Researcher: The starting design is a nanobody against a MORN repeat-containing protein from Actinomycetes, with each chain numbered sequentially.

Target: MRTRARVGIVAAMATVLVGATSTAAYADYYTSGCRNAYNDSGGLDCWVMFWKDGIALGGGEFHAYGEHLFAYDSWADGRGVYVGATWWEGSYKHSNGFKLTSGANTSRTLDLGNIPEGTSVTFTSCQTDDGALLNCRTQTARA

Starting nanobody: QVQLQESGGGLVQPGGSLRLSCAASGTTVRETTMGWYRQAPGKERELVASIFVSGGTSYAESVEGRFTISRDNVKNTLYLQMNSLKPEDTAMYYCRDLKHRSWGQGTQVTVSS

In silico complex, binder last:
């Protein structure tokens, strides 16, 4: 099952002038979903993909097997991608994540370390803008 | 190293169907996010379909309902079933492991108007 929702659009509805710089590509919608992990009993993988005018900009994923965050950028003028995870072990909060800002057709994986099986993981993926996070989507994954 | 070999392209009439295949080595298609890209003449490559590790899928709006991405984990092969083809689907089609930068040679799909 997948979810579609429009992100808020700050429409640069500008009459385009020859030589004018357009604003960076902010997503106008996303696709997202979570699904039982293939090879991690009880695990739940989640993903987000950001789109502008039918073009995939990039996205982020949580993988229960191996407890990884994954981010990719798929368009030259797209914003970077943030992925982050937060989870609890008893009363102790864990948080880790990264921003992928290396440009089009790049990717990065972050190993979160061992997370106890069945732990709920708050997974967040966003676009980035000079360090700021925008158009964020949060989902509950499971290790 | 990752090697991807696309096949199954060809010339079809509008409304026709094709099934593209992508044989993979150096990567395991079940264990990574795989995608199909296309590039029409004079345009940038664009991602049109993805299959995630768990088996979830995502499609560009222009192909949703007509294209289906799938994989055969025994053969380590990615597929793109393309139905109800339109002239605007004419492009070179590439498969990709989204963890890696390299591209194969692609397979040409031409839909005559």
């Amino acid at each position: 099952m997948r979810t579609r929702a429009r992100v808020g659009i700050v429409a640069a509805m500008a009459t385009v002038l020859v030589g004018a710089t357009s604003t960076a590509a902010y997503a106008d919608y996303y696709t997202s979903g979570c699904r039982n992990a293939y090879n991690d009993s009880g695990g739940l993988d989640c993903w987000v993909m950001f789109w502008k005018d039918g073009i995939a900009l990039g996205g982020g994923e949580f993988h229960a097997y191996g407890e990884h965050l994954f981010a990719y950028d798929s368009w030259a003028d797209g914003r970077g991608v943030y992925v982050g995870a937060t989870w609890w072990e008893g009363s102790y909060k864990h948080s880790n994540g990264f921003k992928l800002t290396s440009g089009a057709n790049t990717s990065r994986t972050l190993d979160l370390g061992n997370i106890p099986e069945g732990t709920s993981v708050t997974f967040t993926s966003c676009q980035t803008d000079d360090g700021a996070l925008l158009n964020c989507r949060t989902q509950t994954a499971r290790a | 190293q990752v090697q991807l070999q696309e096949s199954g392209g060809g010339l079809v009439q509008p409304g026709g169907s094709l099934r593209l295949s992508c044989a993979a080595s150096g990567t395991t298609v079940r264990e990574t996010t795989m995608g199909w890209y296309r590039q029409a003449p004079g345009k940038e490559r664009e991602l049109v379909a993805s299959i995630f590790v768990s088996g979830g899928t995502s499609y560009a709006e222009s192909v949703e309902g007509r294209f289906t991405i799938s994989r055969d984990n025994v053969k380590n092969t990615l597929y793109l079933q393309m139905n109800s083809l339109k002239p605007e689907d004419t492009a070179m089609y590439y498969c990709r492991d989204l963890k890696h930068r390299s591209w194969g040679q692609g397979t040409q799909v031409t839909v005559s108007s």

How does it sit?

Modeller: All structures and binding outcomes here are computed predictions, not measurements. The nanobody lies mostly across the target's strands. CDR1 reaches target Tyr38 and Glu61, CDR2 covers target Trp47 and Met49, and CDR3 meets target Phe70, Tyr72, Asn105 and Ser107. Framework residues add packing on target Trp51, Ile55, Ala56 and Trp75.

Researcher: Each step is compared with the incumbent, the best design so far. What does S54K/G55S do? Binder Ser54 rests against target Arg35 and Asp45, while Gly55 grazes that arginine.

Modeller: The variant is predicted to bind far worse, with no reliable pose. Lysine could pair with target Asp45, but may be too long or repelled by Arg35.

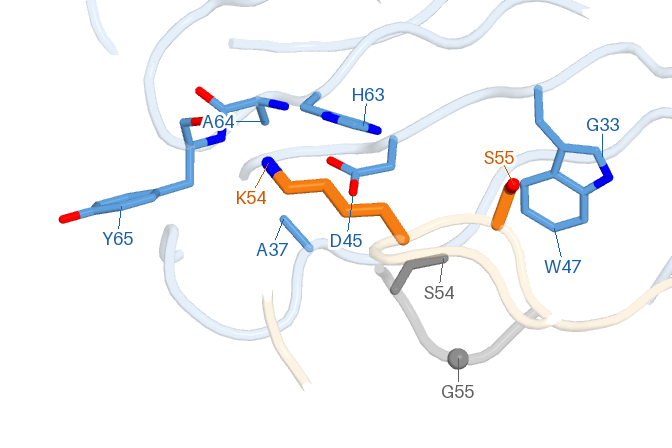
S54K/G55S overlaid on the earlier pose near target Asp45, Trp47 and His63, with old side chains gray, new ones orange and target residues blue. These views use one predicted model apiece and draw its polar contacts as dashes; the text follows the consensus of the predictions, so the two can differ.

Researcher: And L98R/R101G? Binder Leu98 lies on target Phe70 and Tyr72; Arg101 brushes target Asn105 and Thr106.

Modeller: Predicted binding is much worse, and the placement becomes uncertain. Burying a charge on that aromatic patch may be costly, though neither mutation is isolated.

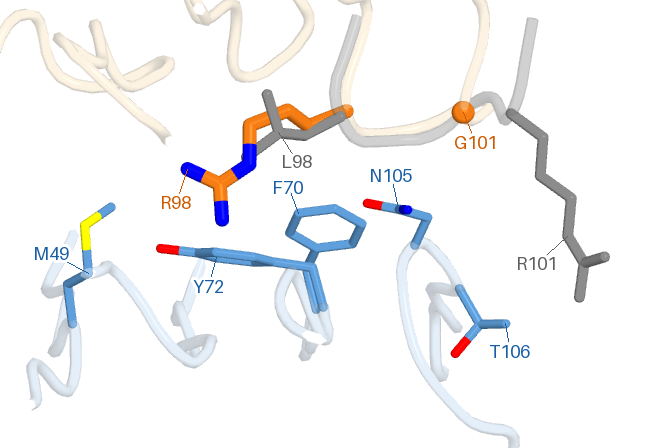
L98R/R101G overlaid on the earlier pose beside target Phe70, Tyr72 and Asn105.

Researcher: What about F52I/K99S? Binder Phe52 covers target Trp47, Met49 and Glu61. Lys99 touches target Phe70, and its backbone hydrogen-bonds to target Ser107.

Modeller: This pair is predicted to bind better and becomes the incumbent. Ile52 keeps target Trp47 and Glu61 but leaves Met49, while Ser99 retains the lysine's contacts. Binder Ser58 gains a hydrogen bond to target Trp47, and Thr33 now packs against target Glu61. Smaller side chains may let the surfaces settle closer.

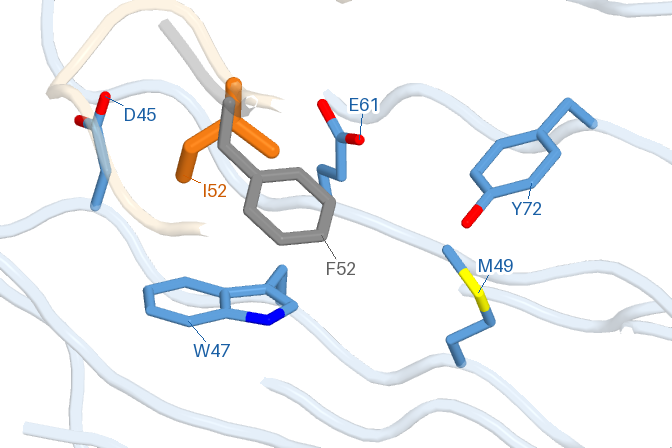
F52I with target Trp47, Met49 and Glu61.

Researcher: How does S58N/L98F fare? Binder Ser58 hydrogen-bonds to target Thr31 and Trp47 and touches Met49. Leu98 sits on target Phe70 and Tyr72, with a backbone bond to Ser107.

Modeller: It is predicted to bind better, so both mutations carry forward. Both residues keep their partners, and binder Tyr37 gains a hydrogen bond to target Ser74, although Ser99 loses its contacts and Thr33 its packing. Phenylalanine may fill the aromatic patch more fully, or the amide may reach its partners more comfortably.

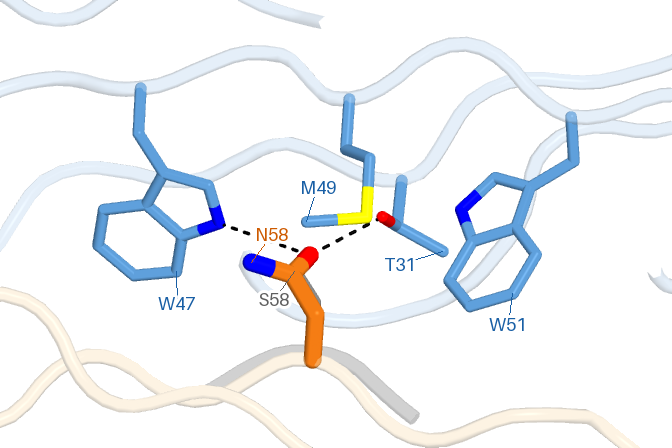
S58N with target Thr31, Trp47 and Met49.

Researcher: Take R30I/G56S. Binder Arg30 leans on target Tyr38, and Gly56 skims target Arg35 and Trp47.

Modeller: The prediction is for far worse binding. Ile30 still meets target Tyr38. Ser56 hydrogen-bonds to target Trp47, while binder Asn58 loses its own bond there and Ala60 leaves target Trp51. Ser56 may compete with Asn58, so a new hydrogen bond need not be a net gain.

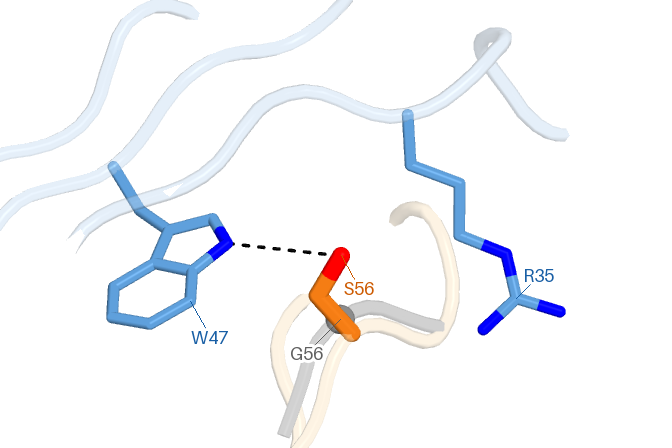
G56S with target Arg35 and Trp47.

Researcher: What happens with S50D/S54F? Binder Ser50 has only glancing contact with target Met49. Ser54 nestles against target Arg35 and Asp45, its backbone bonded to the arginine.

Modeller: That variant is predicted to bind much worse and finds no dependable pose. A carboxylate beside methionine and a ring in a serine-sized space are both plausible liabilities.

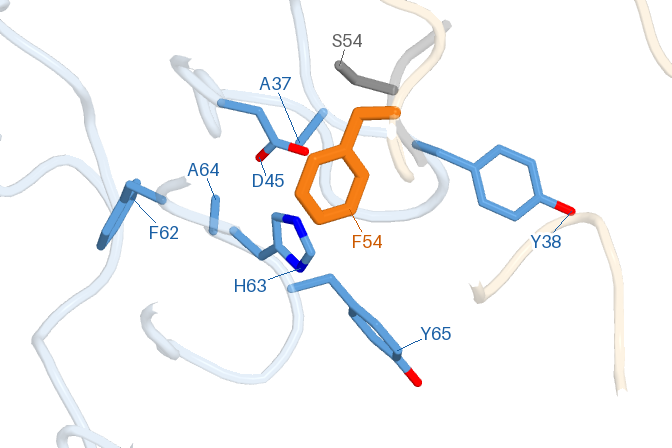
S54F overlaid on the earlier pose near target Tyr38, Asp45 and His63.

Researcher: Consider N58D/F98I. Binder Asn58 bonds to target Thr31 and Trp47, and Phe98 lies against target Phe70 and Tyr72.

Modeller: Binding is predicted to be far worse, without a trustworthy pose. Aspartate swaps a hydrogen-bond donor for a charge near target Met49, and branched isoleucine may fit the rings poorly.

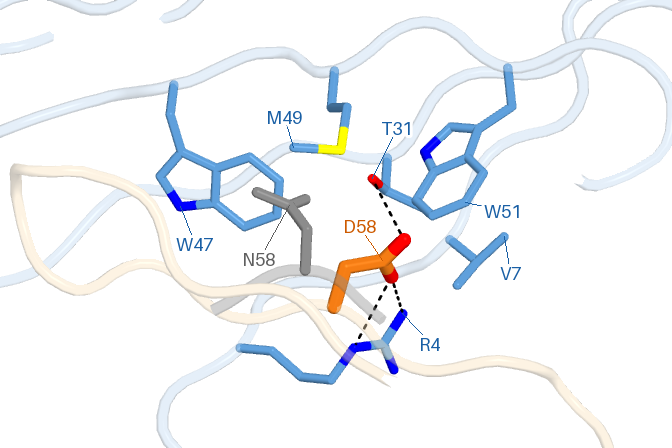
N58D with target Thr31, Trp47 and Met49.

Researcher: And V53F/R96N? In the incumbent, binder Val53 touches target Tyr38, while Arg96 packs against and hydrogen-bonds to target Asn105.

Modeller: It is predicted to bind far worse. Phe53 meets target His63 instead, and Asn96 holds no lasting contact. Binder His100 picks up target Asn105, but Phe98 loses its backbone bond to target Ser107. Asparagine is probably too short to replace the arginine.

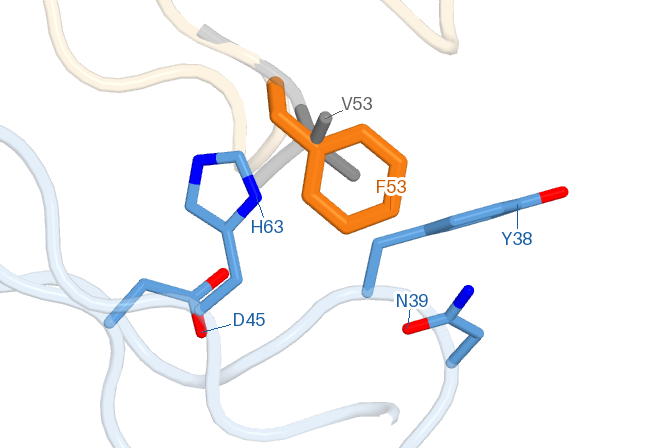
V53F with target Tyr38 and His63.

Researcher: What of V53A/N58K, which changes that valine on target Tyr38 and the asparagine bonded to target Thr31 and Trp47?

Modeller: Much worse binding is predicted, with no convincing pose. Alanine offers less packing surface, and lysine may overshoot the asparagine's partners.

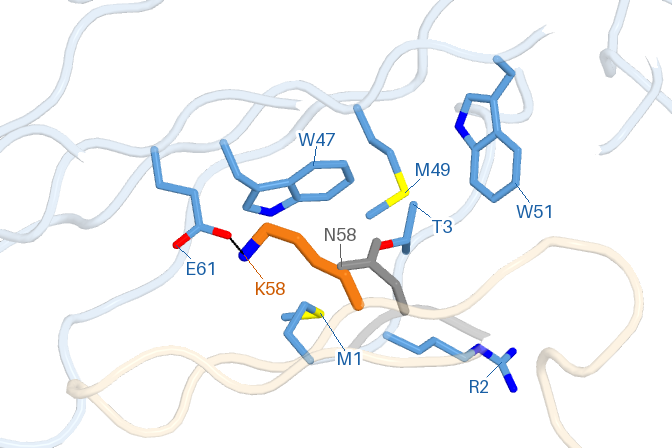
N58K with target Arg2, Trp47 and Met49.

Researcher: N58H/R96H puts histidines where the binder hydrogen-bonds to target Thr31, Trp47 and Asn105. How does that go?

Modeller: The pair is predicted to bind far worse, and its position is unresolved. Histidine can form hydrogen bonds, but its rigid ring may not reproduce either residue's geometry.

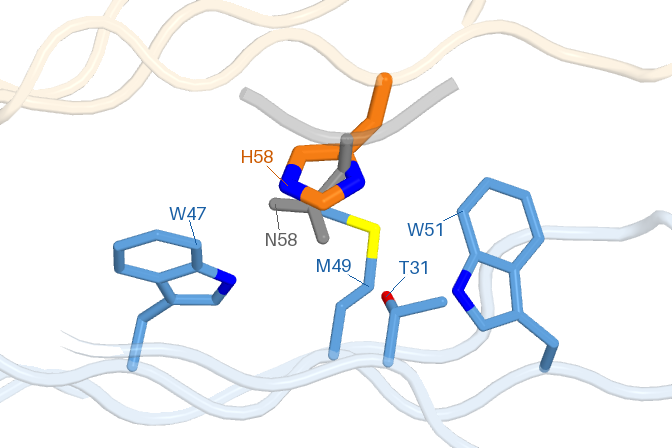
N58H with target Thr31, Trp47 and Trp51.

Researcher: How about S54L/Y59F? Binder Ser54 adjoins target Arg35 and Asp45, and Tyr59 just brushes target Trp51.

Modeller: Here predicted binding is much worse, with no reliable placement. Leucine may be too bulky and nonpolar between charged residues, though the missing tyrosine hydroxyl could also matter.

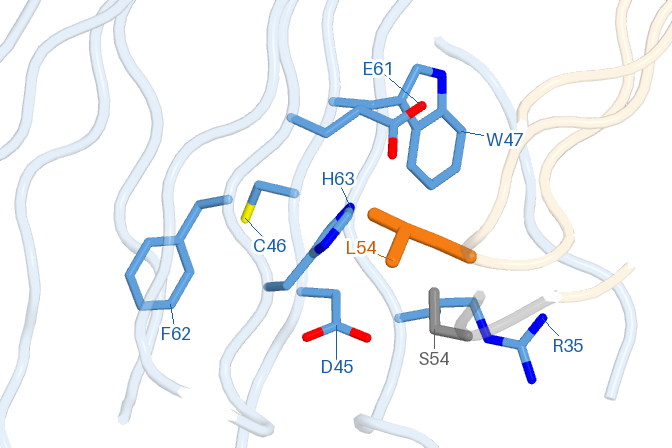
S54L with target Arg35, Asp45 and Trp47.

Researcher: What does R30F/T33I give? Binder Arg30 lies along target Tyr38, and Thr33 hydrogen-bonds to target Glu61.

Modeller: A design predicted to bind far worse, lacking a settled pose. Isoleucine has no hydroxyl to offer that glutamate, a likely cost; the phenylalanine's effect cannot be separated.

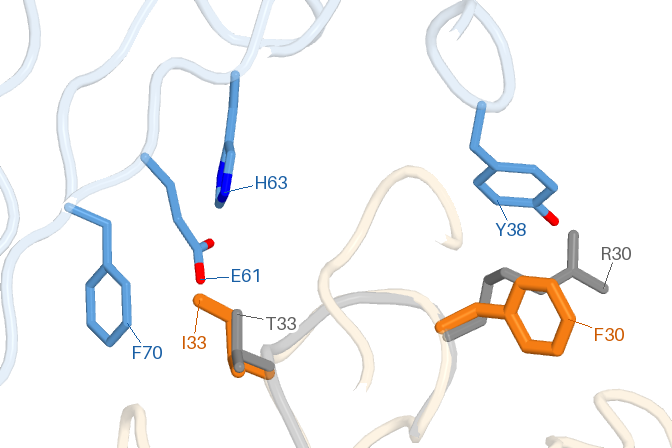
R30F/T33I overlaid on the earlier pose beside target Tyr38 and Glu61.

Researcher: Then S54T/F98L, changing the serine against target Arg35 and Asp45 and the ring on target Phe70 and Tyr72?

Modeller: It is predicted to bind much worse, and no pose stands out. Earlier designs dock with Leu98, which suggests that even threonine's extra methyl may crowd position 54, although losing the ring could contribute.

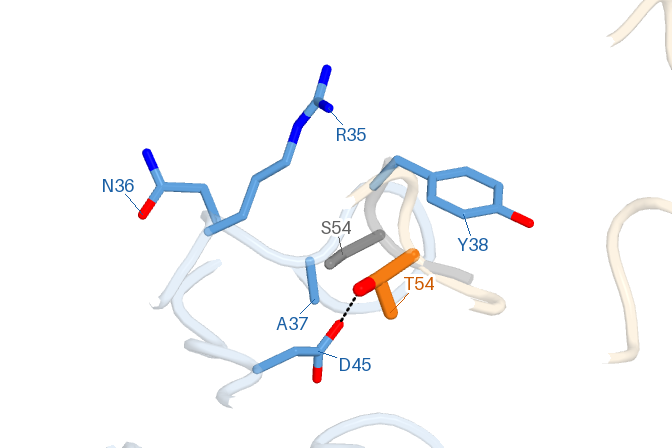
S54T with target Arg35, Tyr38 and Asp45.

Researcher: And T33N/S99Y? Binder Thr33 bonds to target Glu61, while Ser99 now only grazes target Phe70 and Ser107.

Modeller: The outcome is far worse predicted binding and an uncertain pose. Asparagine may misplace the donor that target Glu61 accepts, or tyrosine may crowd CDR3.

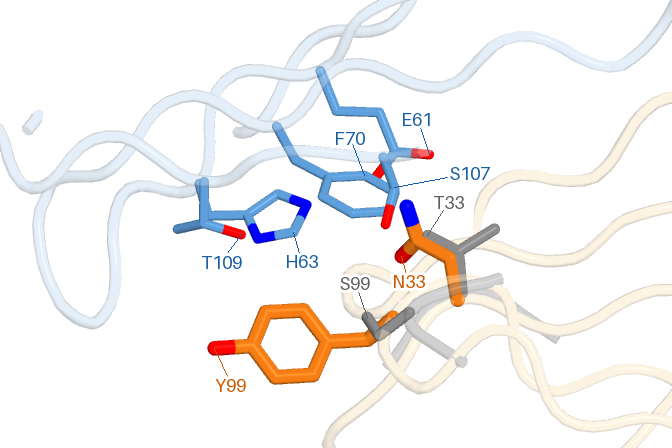
T33N/S99Y overlaid on the earlier pose near target Glu61, Phe70 and Ser107.

Researcher: How does R30Y/R101G compare? Binder Arg30 rests on target Tyr38, and Arg101 skims target Asn105 and Thr106.

Modeller: It is predicted to bind better and takes over as incumbent. Tyr30 stays on target Tyr38, and the Gly101 backbone bonds to target Asn105. Binder Arg96 gains a salt bridge to target Asp73, Ser99 regains target Ser107, and Leu47 reaches target Trp51. Contacts from binder Tyr37, Glu44 and Val53 lapse. Ring-on-ring packing or a more pliable CDR3 could explain the gain. R101G also features in the earlier loss with L98R, which points toward Arg98 as the problem there.

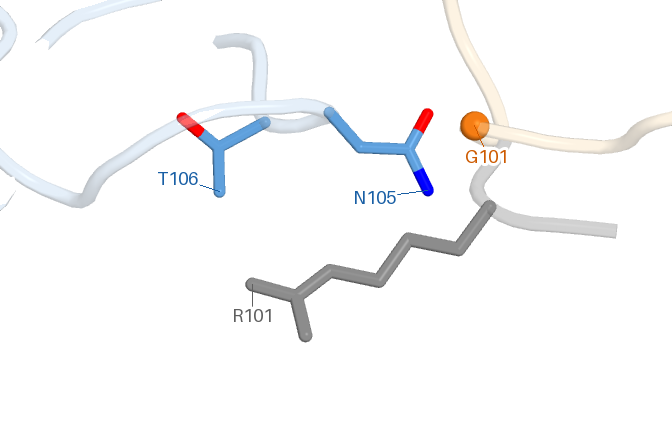
R101G with target Asn105 and Thr106.

Researcher: What about T57W/N58S? Binder Thr57 hydrogen-bonds to target Arg2, and Asn58 to target Thr31 and Trp47.

Modeller: That is predicted to bind far worse. Trp57 gives up target Arg2 and only grazes Arg35 and Trp47. Ser58 keeps target Thr31 and Met49 but not the Trp47 bond, and the binder's Arg96 salt bridge and Gly101 bond disappear. Since earlier designs accommodate Ser58, the tryptophan may be shifting the fit.

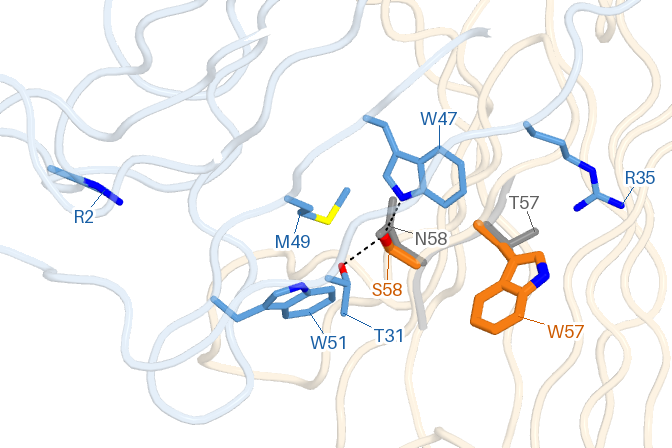
T57W/N58S with target Arg2, Thr31 and Trp47.

Researcher: And G55S/R96K? Binder Gly55 brushes target Arg35; Arg96 pairs with target Asp73 and bonds to Asn105.

Modeller: The variant is predicted to bind worse. Ser55 packs against target Arg35, and Lys96 keeps target Asn105 but loses the salt bridge. Binder Gly101 and Trp103 lose their bonds to target Asn105, despite framework gains elsewhere. Arginine's broad, forked tip may serve both partners in a way lysine cannot.

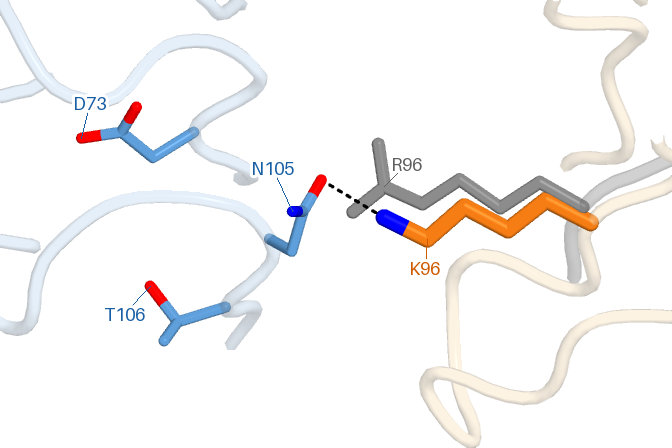
R96K with target Asp73, Asn105 and Thr106.

Researcher: What does Y30I/T33G do? Binder Tyr30 packs against target Tyr38, and Thr33 bonds to target Glu61.

Modeller: Predicted binding is much worse, with no credible pose. Removing both the ring and the hydroxyl probably leaves CDR1 little to hold on with.

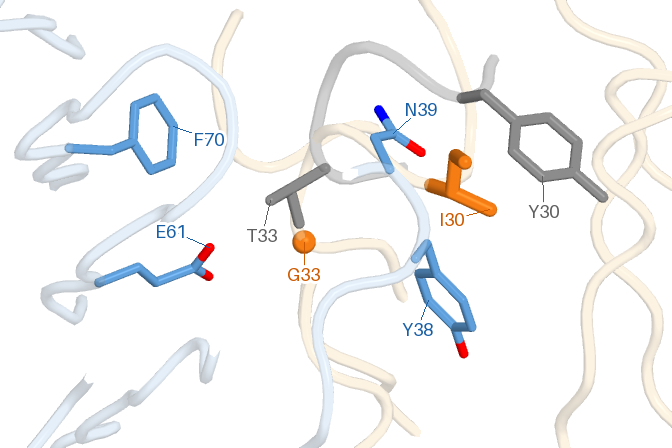
Y30I/T33G with target Tyr38 and Glu61.

Researcher: Which design is best overall?

Modeller: The one carrying R30Y/F52I/S58N/L98F/K99S/R101G. It is predicted to bind far better than the start, with a confidently modelled interface.

Final nanobody: QVQLQESGGGLVQPGGSLRLSCAASGTTVYETTMGWYRQAPGKERELVASIIVSGGTNYAESVEGRFTISRDNVKNTLYLQMNSLKPEDTAMYYCRDFSHGSWGQGTQVTVSS

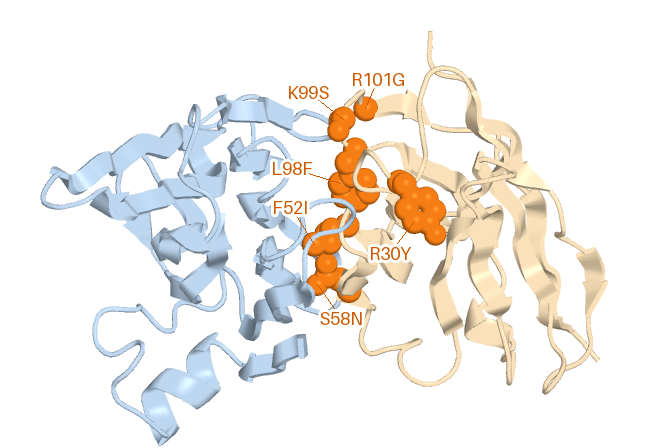
The final complex, with the target pale blue, the binder pale orange and side chains that differ from the start as orange spheres.

Researcher: So what does this target want from a binder?

Modeller: Mutations come in pairs, so individual preferences are inferences. The predictions favor hydrophobic packing ringed by well-placed polar groups: binder Phe98 on target Phe70 and Tyr72, Ile52 on target Trp47, Leu47 on target Met49 and Trp51, and Tyr30 on target Tyr38.

Around that, they favor the binder's Thr33 hydroxyl for target Glu61, a small Ser54 beside target Arg35 and Asp45, Thr57 for target Arg2, and a compact, neutral Asn58 for target Thr31 and Trp47. Binder Arg96 links target Asp73 and Asn105, while the small Ser99 and Gly101 bond through their backbones. In the final model, the binder's framework Glu61 and Glu64 also form salt bridges with target Arg4, and Glu64 with Arg2.

On the binder, the predictions argue against enlarging Ser54 or Thr57, putting charge at 58 or 98, replacing Thr33 or Arg96, and adding side chains to Gly55 or Gly56.